The target was the cell shape determination protein CcmA from Bacteriovoracales, possibly a single domain of it.

Target sequence: MDLRDQNFTFVGIGSVIKGDIVLNGPSHICSTIEGDIQIDEKHQLTIEPQGNVQGRIRCGDLNIYGVVNGDITAQGKVKVFPTGTVKGQIVAKNINIAPGAKVNMQGHTLES

Starting nanobody, numbered sequentially along the chain: EVQLVESGGGLVQPGGSLRLSCAASGRTLSTANMAWFRQAPGQEREFVAGIYGSNGVELYADSVRGRFTNSRDNSKNTLYLQMNSLRAEDTAVYYCAADDSSDDFLSNDEDDFDYWGQGTLVTVSS

Backbone model:
């Protein structure tokens, strides 16, 4: 992986980030984020199985394999995979929660 | 096989209330994922509200949030939609939909639902 191609973000296992994060490019979170994440809606955000976000996420499309505890505002589709856990509120255009996911949330869908 | 029958539609003035029922028959549904969709004349069918799985997690379209409430009575195999503060734009045929899976599953995509009722008409007019 060539880290000098700055349009890509990978936060690896074992990190804890406290604070608000603005991402500009396809992003994968494998660590703990305590704070808010903002990413431009044109970029895919993925919370990997080891990822743990405690805070708000503002995004386009969001894939959740790990844990999100907080409020999600997505301009596109939020998909929670079988390994995923969501607690909080989801506002999205489409919401899909797969069998096996652990969900304690309230959801609202955006009109097209 | 599962059959869904909606009832409770009718004519109501703006600001009024209605309660829709969806009775499931054929065999006992598990804690299946159930939802309400609606279709206004000339419009695509749209998601309104859903309740899913054994945990009873609820999802609402933003346009009905705070005005509509899902509930279900598993002893009667019946899903309810309490519609309050009705508006002209709520005029539509309301459909009940279900996915008879034992899995905890939630979706607002009509393509993810296997069983559909015939619909009940709600008209909101002064």
């Amino acid at each position: 992986m060539d880290l000098r191609d700055q349009n890509f973000t990978f936060v690896g296992i074992g990190s804890v980030i406290k604070g608000d994060i603005v991402l500009n490019g396809p992003s994968h979170i494998c660590s703990t984020i305590e704070g808010d994440i903002q990413i431009d809606e044109k970029h895919q955000l993925t919370i990997e199985p080891q990822g743990n976000v405690q805070g708000r996420i503002r995004c386009g499309d969001l894939n959740i394999y790990g844990v999100v505890n907080g409020d999600i505002t997505a301009q596109g589709k939020v998909k929670v995979f079988p390994t995923g856990t969501v607690k909080g509120q989801i506002v999205a255009k489409n919401i899909n929660i797969a069998p096996g996911a652990k969900v304690n949330m309230q959801g609202h869908t955006l009109e097209s | 096989e599962v059959q869904l029958v909606e009832s409770g539609g009718g004519l109501v003035q703006p600001g009024g209330s209605l309660r829709l029922s969806c009775a499931a028959s054929g065999r006992t549904l598990s804690t299946a994922n159930m939802a309400w969709f609606r279709q206004a004349p000339g419009q695509e069918r749209e998601f309104v509200a859903g309740i899913y799985g054994s945990n009873g997690v609820e999802l609402y379209a933003d346009s009905v949030r705070g005005r509509f409430t899902n509930s279900r009575d598993n002893s009667k195999n019946t899903l309810y939609l309490q519609m309050n503060s009705l508006r002209a734009e709520d005029t539509a045929v309301y459909y009940c939909a279900a996915d008879d899976s034992s899995d905890d599953f939630l979706s607002n995509d009509e393509d993810d639902f296997d069983y559909w009722g015939q619909g009940t008409l709600v008209t909101v007019s002064s």

All structures and binding effects reported here were computed, and none was measured.

## Design 1: Asp103→Met

Asp103→Met, in the binder's CDR3, was predicted to leave binding about the same. Both side chains packed against target Pro99, and binder Asn55 gained a hydrogen bond to the backbone of target Val103. Replacing the charge with a flexible nonpolar chain brought no clear benefit, so the starting design was kept.

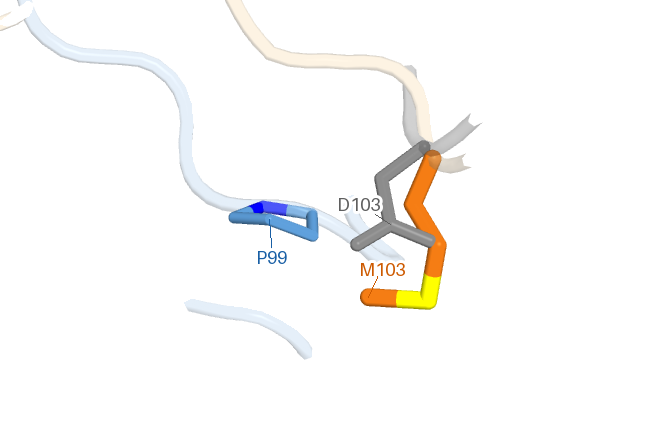
Asp103→Met beside target Pro99, with the old side chain in gray, the new one in orange and target residues in blue. Here and below, any dashes link polar atoms that lie close in one sampled model; the discussion ignores those that don't recur across predictions.

## Design 2: Asn108→Ile

The Asn108→Ile variant, modelled with the target, appeared to bind more weakly than the starting design. In CDR3, Asn108 had hydrogen-bonded to the backbone of target Lys93 and Ile95 and rested against Thr109. The variant could not be placed reliably, plausibly because an isoleucine side chain cannot form hydrogen bonds. It was discarded.

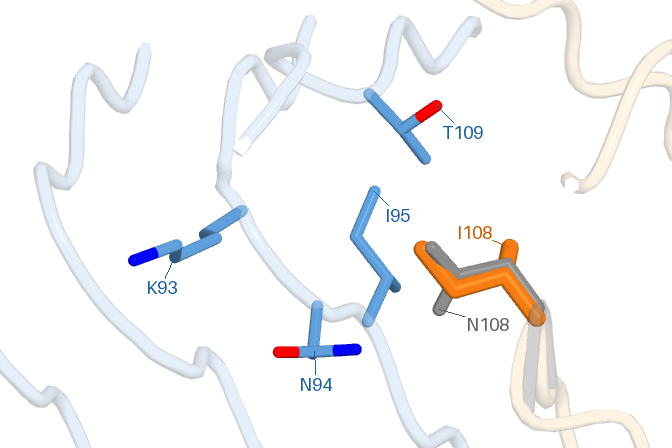
Asn108→Ile, overlaid on the earlier pose, with target Lys93, Asn94, Ile95 and Thr109.

## Design 3: Phe105→Trp

Predicted affinity improved with Phe105→Trp in CDR3. Phenylalanine had only grazed target Asn96, Ile97 and Pro99, whereas tryptophan packed against these and also Lys79, Val80, Phe81 and Ala98. The larger ring probably covered more of this largely nonpolar patch.

The pose also shifted. Binder Glu58 gained a backbone hydrogen bond with target Met105, while binder Tyr60 lost one with target Thr109. Binder Phe47 and Leu59 reached target Leu110, and Leu59 left target Gly107 and Thr109. This became the best design so far.

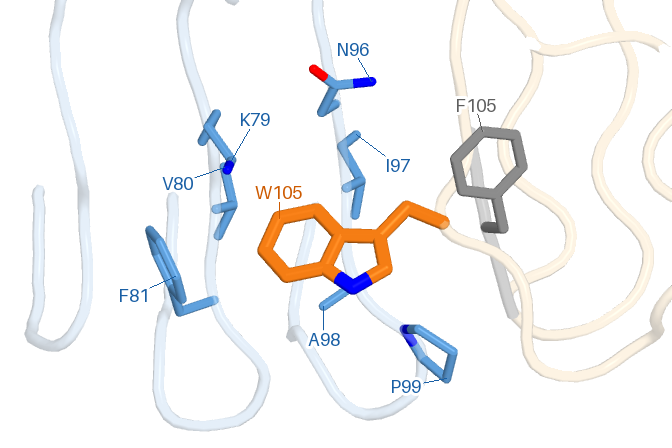
Phe105→Trp, with the old binder overlaid on the new pose, among target Lys79 to Phe81 and Asn96 to Pro99.

## Design 4: Val57→Asn and Leu106→Val

Together, Val57→Asn and Leu106→Val were predicted to strengthen binding. In CDR2, Val57 had lain loosely near target Val103 and its neighbours, and asparagine added a hydrogen bond to that residue's backbone. In CDR3, Val106 kept leucine's packing and backbone pairing with target Ile97 but lost a hydrogen bond to Asn96.

The pose moved again, pairing the backbones of binder Glu58 and target Gly107. Binder Phe47 and Leu59 left target Leu110 for Thr109 and Gly107, respectively, and binder Tyr60 lost a backbone bond with target His108. The new amide may have helped, but neither substitution was tested alone. Both were carried forward.

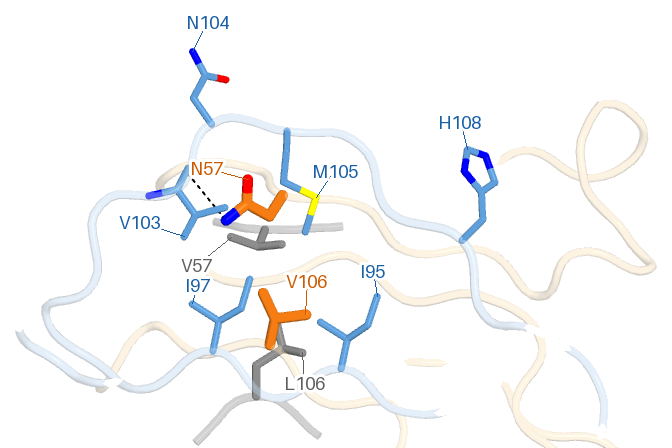
Val57→Asn and Leu106→Val with target Ile95, Ile97, Val103, Asn104, Met105 and His108.

## Design 5: Asp103→Val

Modelled in the complex, the Asp103→Val variant appeared to bind more strongly than the best design so far. Like aspartate, valine packed against target Pro99, so the contacts did not explain the gain. A compact nonpolar group may suit the proline ring, although methionine's neutral result in an earlier background suggested that removing the charge was not enough. Valine was retained.

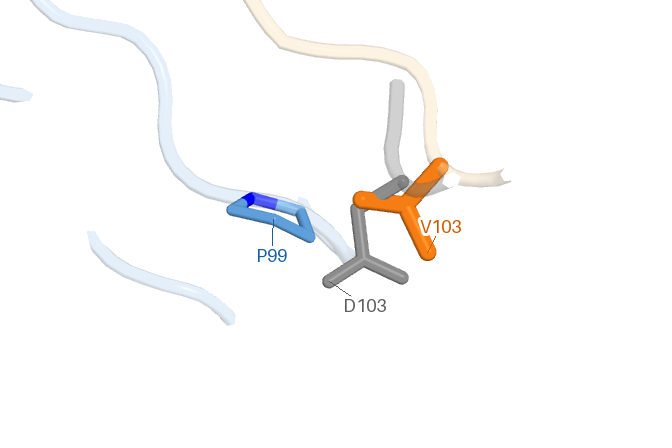
Asp103→Val beside target Pro99.

## Design 6: Glu58→Leu and Ser107→Val

Predicted affinity fell sharply with Glu58→Leu and Ser107→Val. Glu58 in CDR2 had lain at target Met105 and Gly107 with little packing, and Ser107 in CDR3 had brushed target Ile95 and Asn96. No dependable pose emerged for the variant. Both substitutions put branched nonpolar groups beside binder residues that bonded to the target's backbone, and either could have disturbed that arrangement. Neither was kept.

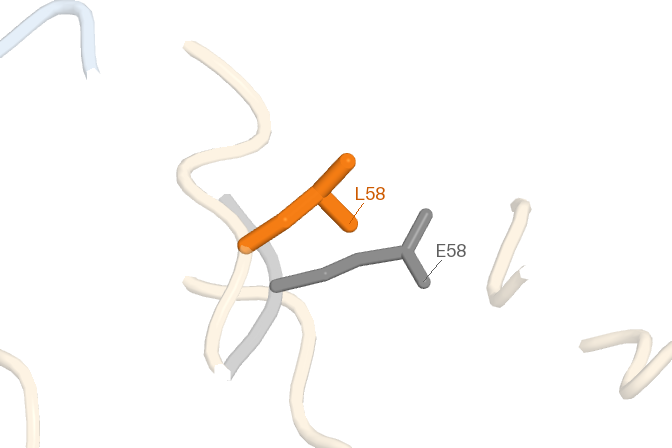
Glu58→Leu, with no target residue near enough to be drawn.

## Design 7: Leu59→Phe and Asn108→Phe

Leu59→Phe with Asn108→Phe was predicted to weaken binding greatly. Leu59 in CDR2 had packed against target Ile95, Gly107, His108 and Thr109, while Asn108 had bonded to the backbone of target Lys93 and Ile95. The variant's placement was uncertain. The rings may have crowded the site, and the amide was lost, but these effects could not be separated. The pair was dropped.

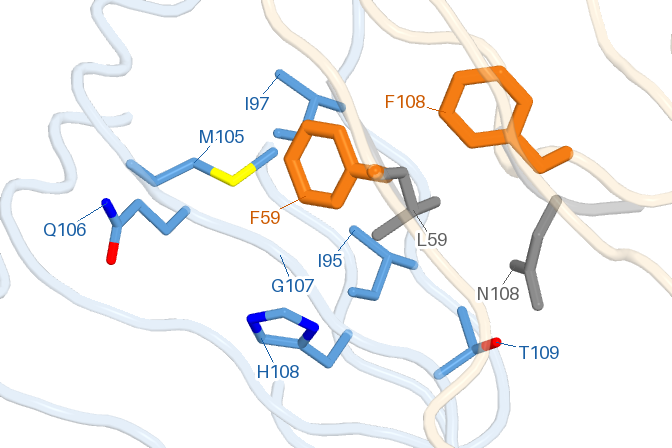
Leu59→Phe and Asn108→Phe, overlaid on the earlier pose, with target Ile95, Ile97 and Met105 to Thr109.

## Design 8: Asn108→Lys

The modelled Asn108→Lys variant appeared to be a much weaker binder than the best design so far and had no reliable pose. Lysine can donate hydrogen bonds, but its long, charged side chain probably could not reproduce asparagine's fit against the backbone of target Lys93 and Ile95. Asparagine stayed.

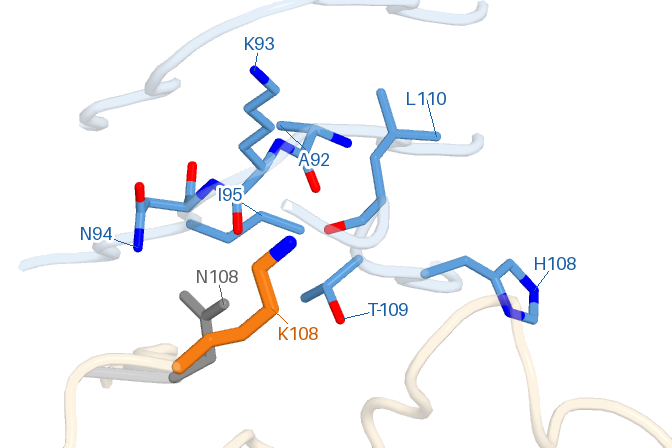
Asn108→Lys, overlaid on the earlier pose, with target Ala92 to Ile95 and His108 to Leu110.

## Design 9: Asn108→Ser

Predicted affinity dropped steeply with Asn108→Ser, and the complex could not be modelled with confidence. Serine is small and polar, but its hydroxyl may have been unable to reach both target Lys93 and Ile95 as the amide had. Polarity alone appeared insufficient, and the substitution was rejected.

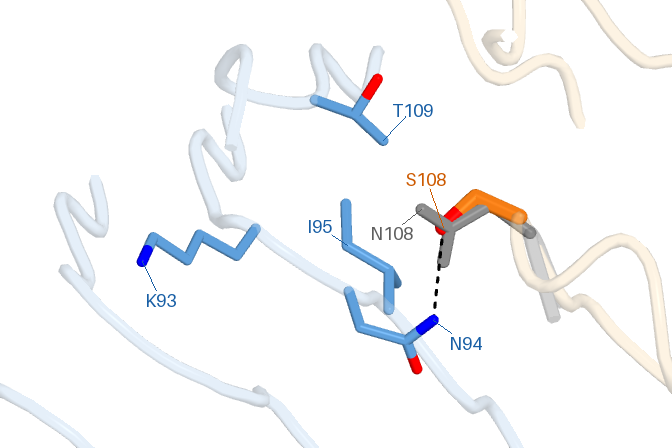
Asn108→Ser with target Lys93, Asn94, Ile95 and Thr109.

## Design 10: Leu59→Val

Leu59→Val was predicted to strengthen binding. Leucine had touched target Ile95, Gly107, His108 and Thr109, whereas valine kept Gly107 and gained Met105. Valine is shorter and favors extended backbone conformations, so it may have let this CDR2 segment sit more comfortably along the target strand despite touching fewer residues. This became the best design so far.

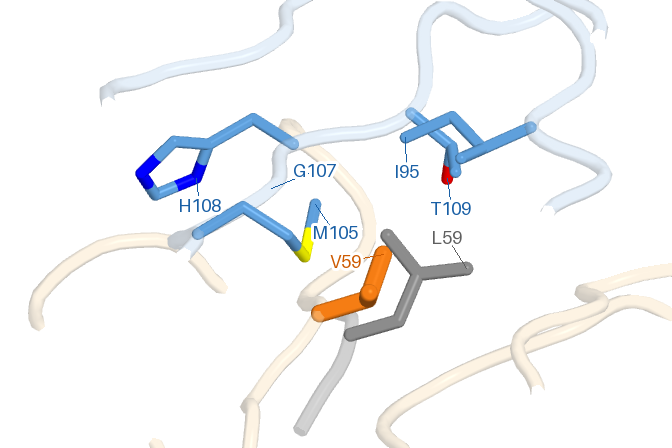
Leu59→Val with target Ile95, Met105, Gly107, His108 and Thr109.

## Design 11: Asp104→Tyr

In the modelled complex, the Asp104→Tyr variant appeared to bind far more weakly. This CDR3 aspartate had only skimmed target Ala98, Pro99 and Gly100, and tyrosine made similarly light contact with Ile97, Ala98, Pro99 and Val103. Meanwhile, binder Asn57 and Val59 both lost their packing against target Met105. The ring may have unsettled CDR2 without gaining a firm contact of its own, and it was not kept.

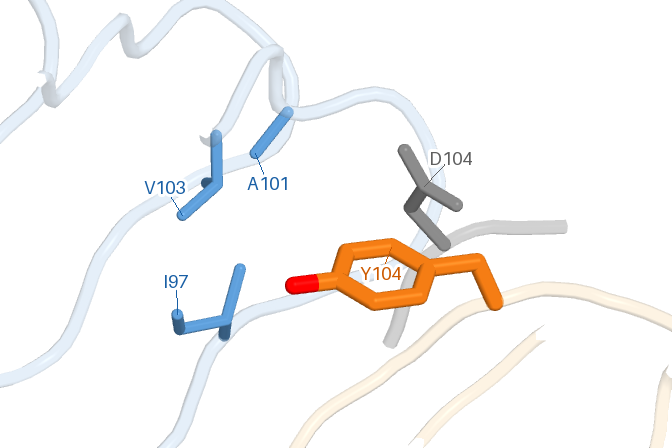
Asp104→Tyr with target Ile97, Ala101 and Val103.

## Design 12: Asn108→Met

Predicted affinity was severely reduced by Asn108→Met, which gave no trustworthy pose. Methionine is flexible and might have packed against target Thr109, but it could not replace the amide's hydrogen bonds to the backbone of Lys93 and Ile95. The best design so far was unchanged.

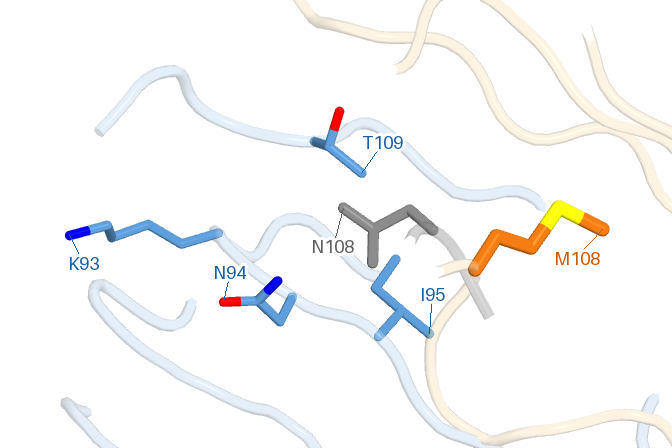
Asn108→Met, overlaid on the earlier pose, with target Lys93, Asn94, Ile95 and Thr109.

## Design 13: Glu58→Asp

Glu58→Asp was predicted to weaken binding substantially. Both residues carried a negative charge and formed the same backbone hydrogen bond with target Gly107, so the contacts did not account for the loss. One possibility was aspartate's lower preference for strand conformations. Glutamate was retained.

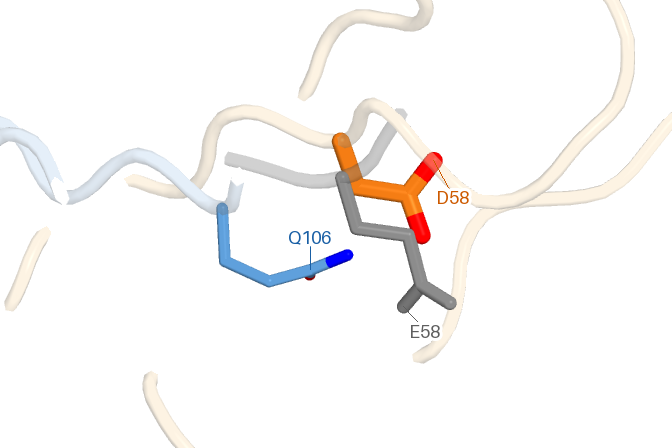
Glu58→Asp beside target Gln106.

## Design 14: Asn108→Asp

The Asn108→Asp variant appeared far weaker in the model, and its position on the target was unresolved. Aspartate has nearly the shape of asparagine but is charged and lacks the amide's hydrogen donor. This suggested that donation to backbone carbonyls around target Lys93 and Ile95 mattered as well as size. The variant was discarded.

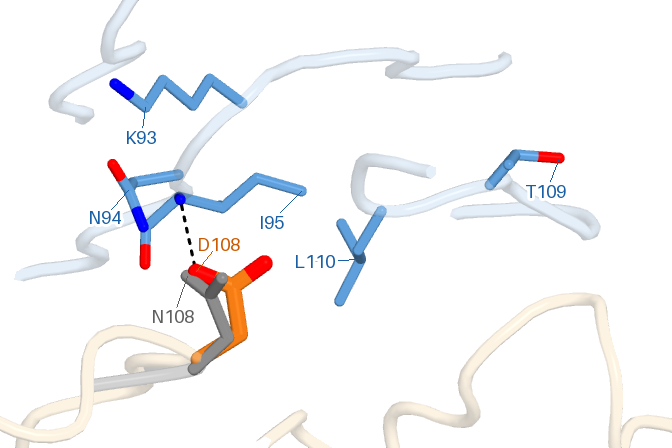
Asn108→Asp with target Lys93, Asn94, Ile95, Thr109 and Leu110.

## Design 15: Ser107→Tyr and Asp112→Gly

Predicted affinity declined heavily with Ser107→Tyr and Asp112→Gly, both in CDR3. Ser107 had made slight contact with target Ile95 and Asn96, and Asp112 with Asn96. The variant had no credible pose. Tyrosine may have crowded the strand, or glycine may have loosened the loop, but the cause was not isolated. Neither was carried forward.

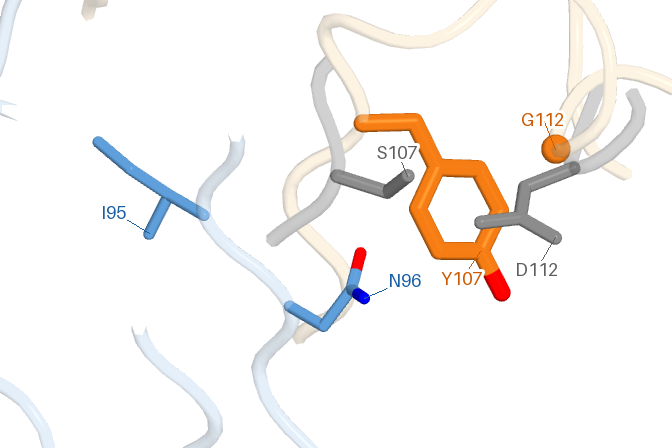
Ser107→Tyr and Asp112→Gly with target Ile95 and Asn96.

## Design 16: Val59→Ile and Ser107→Thr

Val59→Ile with Ser107→Thr was predicted to weaken binding greatly. Val59 had packed against target Met105 and Gly107, and Ser107 had lain lightly against target Ile95 and Asn96. Although each side chain grew by only one carbon, the variant could not be placed with confidence. Space may have been tight at either position or both, and the pair was rejected.

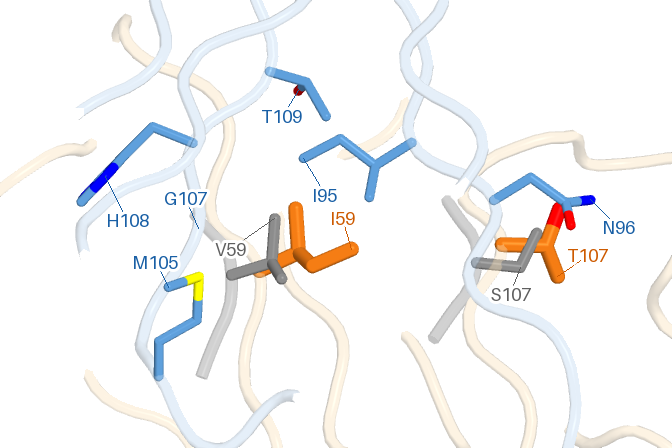
Val59→Ile and Ser107→Thr with target Ile95, Asn96, Met105, Gly107, His108 and Thr109.

## The best design

Design 10 was the best overall, combining Val57→Asn, Leu59→Val, Asp103→Val, Phe105→Trp and Leu106→Val. Its interface was modelled with confidence, and it was predicted to bind far better than the starting nanobody.

Final sequence: EVQLVESGGGLVQPGGSLRLSCAASGRTLSTANMAWFRQAPGQEREFVAGIYGSNGNEVYADSVRGRFTNSRDNSKNTLYLQMNSLRAEDTAVYYCAADDSSVDWVSNDEDDFDYWGQGTLVTVSS

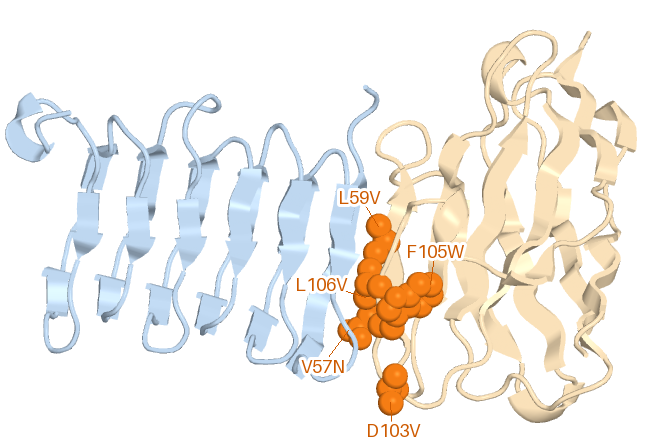
The final complex, with the target in pale blue, the binder in pale orange and side chains that differ from the start as orange spheres.

## What the predictions favored

The predictions favored a binder that paired with the exposed backbone of two target strands. Along one, binder Glu58, Tyr60 and Asp62 made backbone bonds with target Gly107 and Thr109, while binder Asn55 and Asn57 bonded to the backbone of target Val103 and Met105. Framework residues Phe47 and Arg65 added contacts with target Thr109 and His108, respectively. Along the other strand, binder Val106 paired with target Ile97, and binder Asn108 bonded to the backbone of target Lys93 and Ile95.

The clearest preference was for a short, neutral amide at binder position 108, where every replacement fared worse. Compact valines were favored at position 59, against target Met105 and Gly107, and at position 103, against target Pro99. Tryptophan was favored at position 105, although its broad initial contact had narrowed to target Pro99 in the final model. Asn57 and Val106 were supported only as a pair.

The predictions argued against shortening binder Glu58 to aspartate or placing tyrosine at position 104. Larger residues at binder positions 59 and 107 also fared poorly, though only in double substitutions. Overall, they favored preserving the backbone hydrogen bonds and keeping the side chains at these two positions small.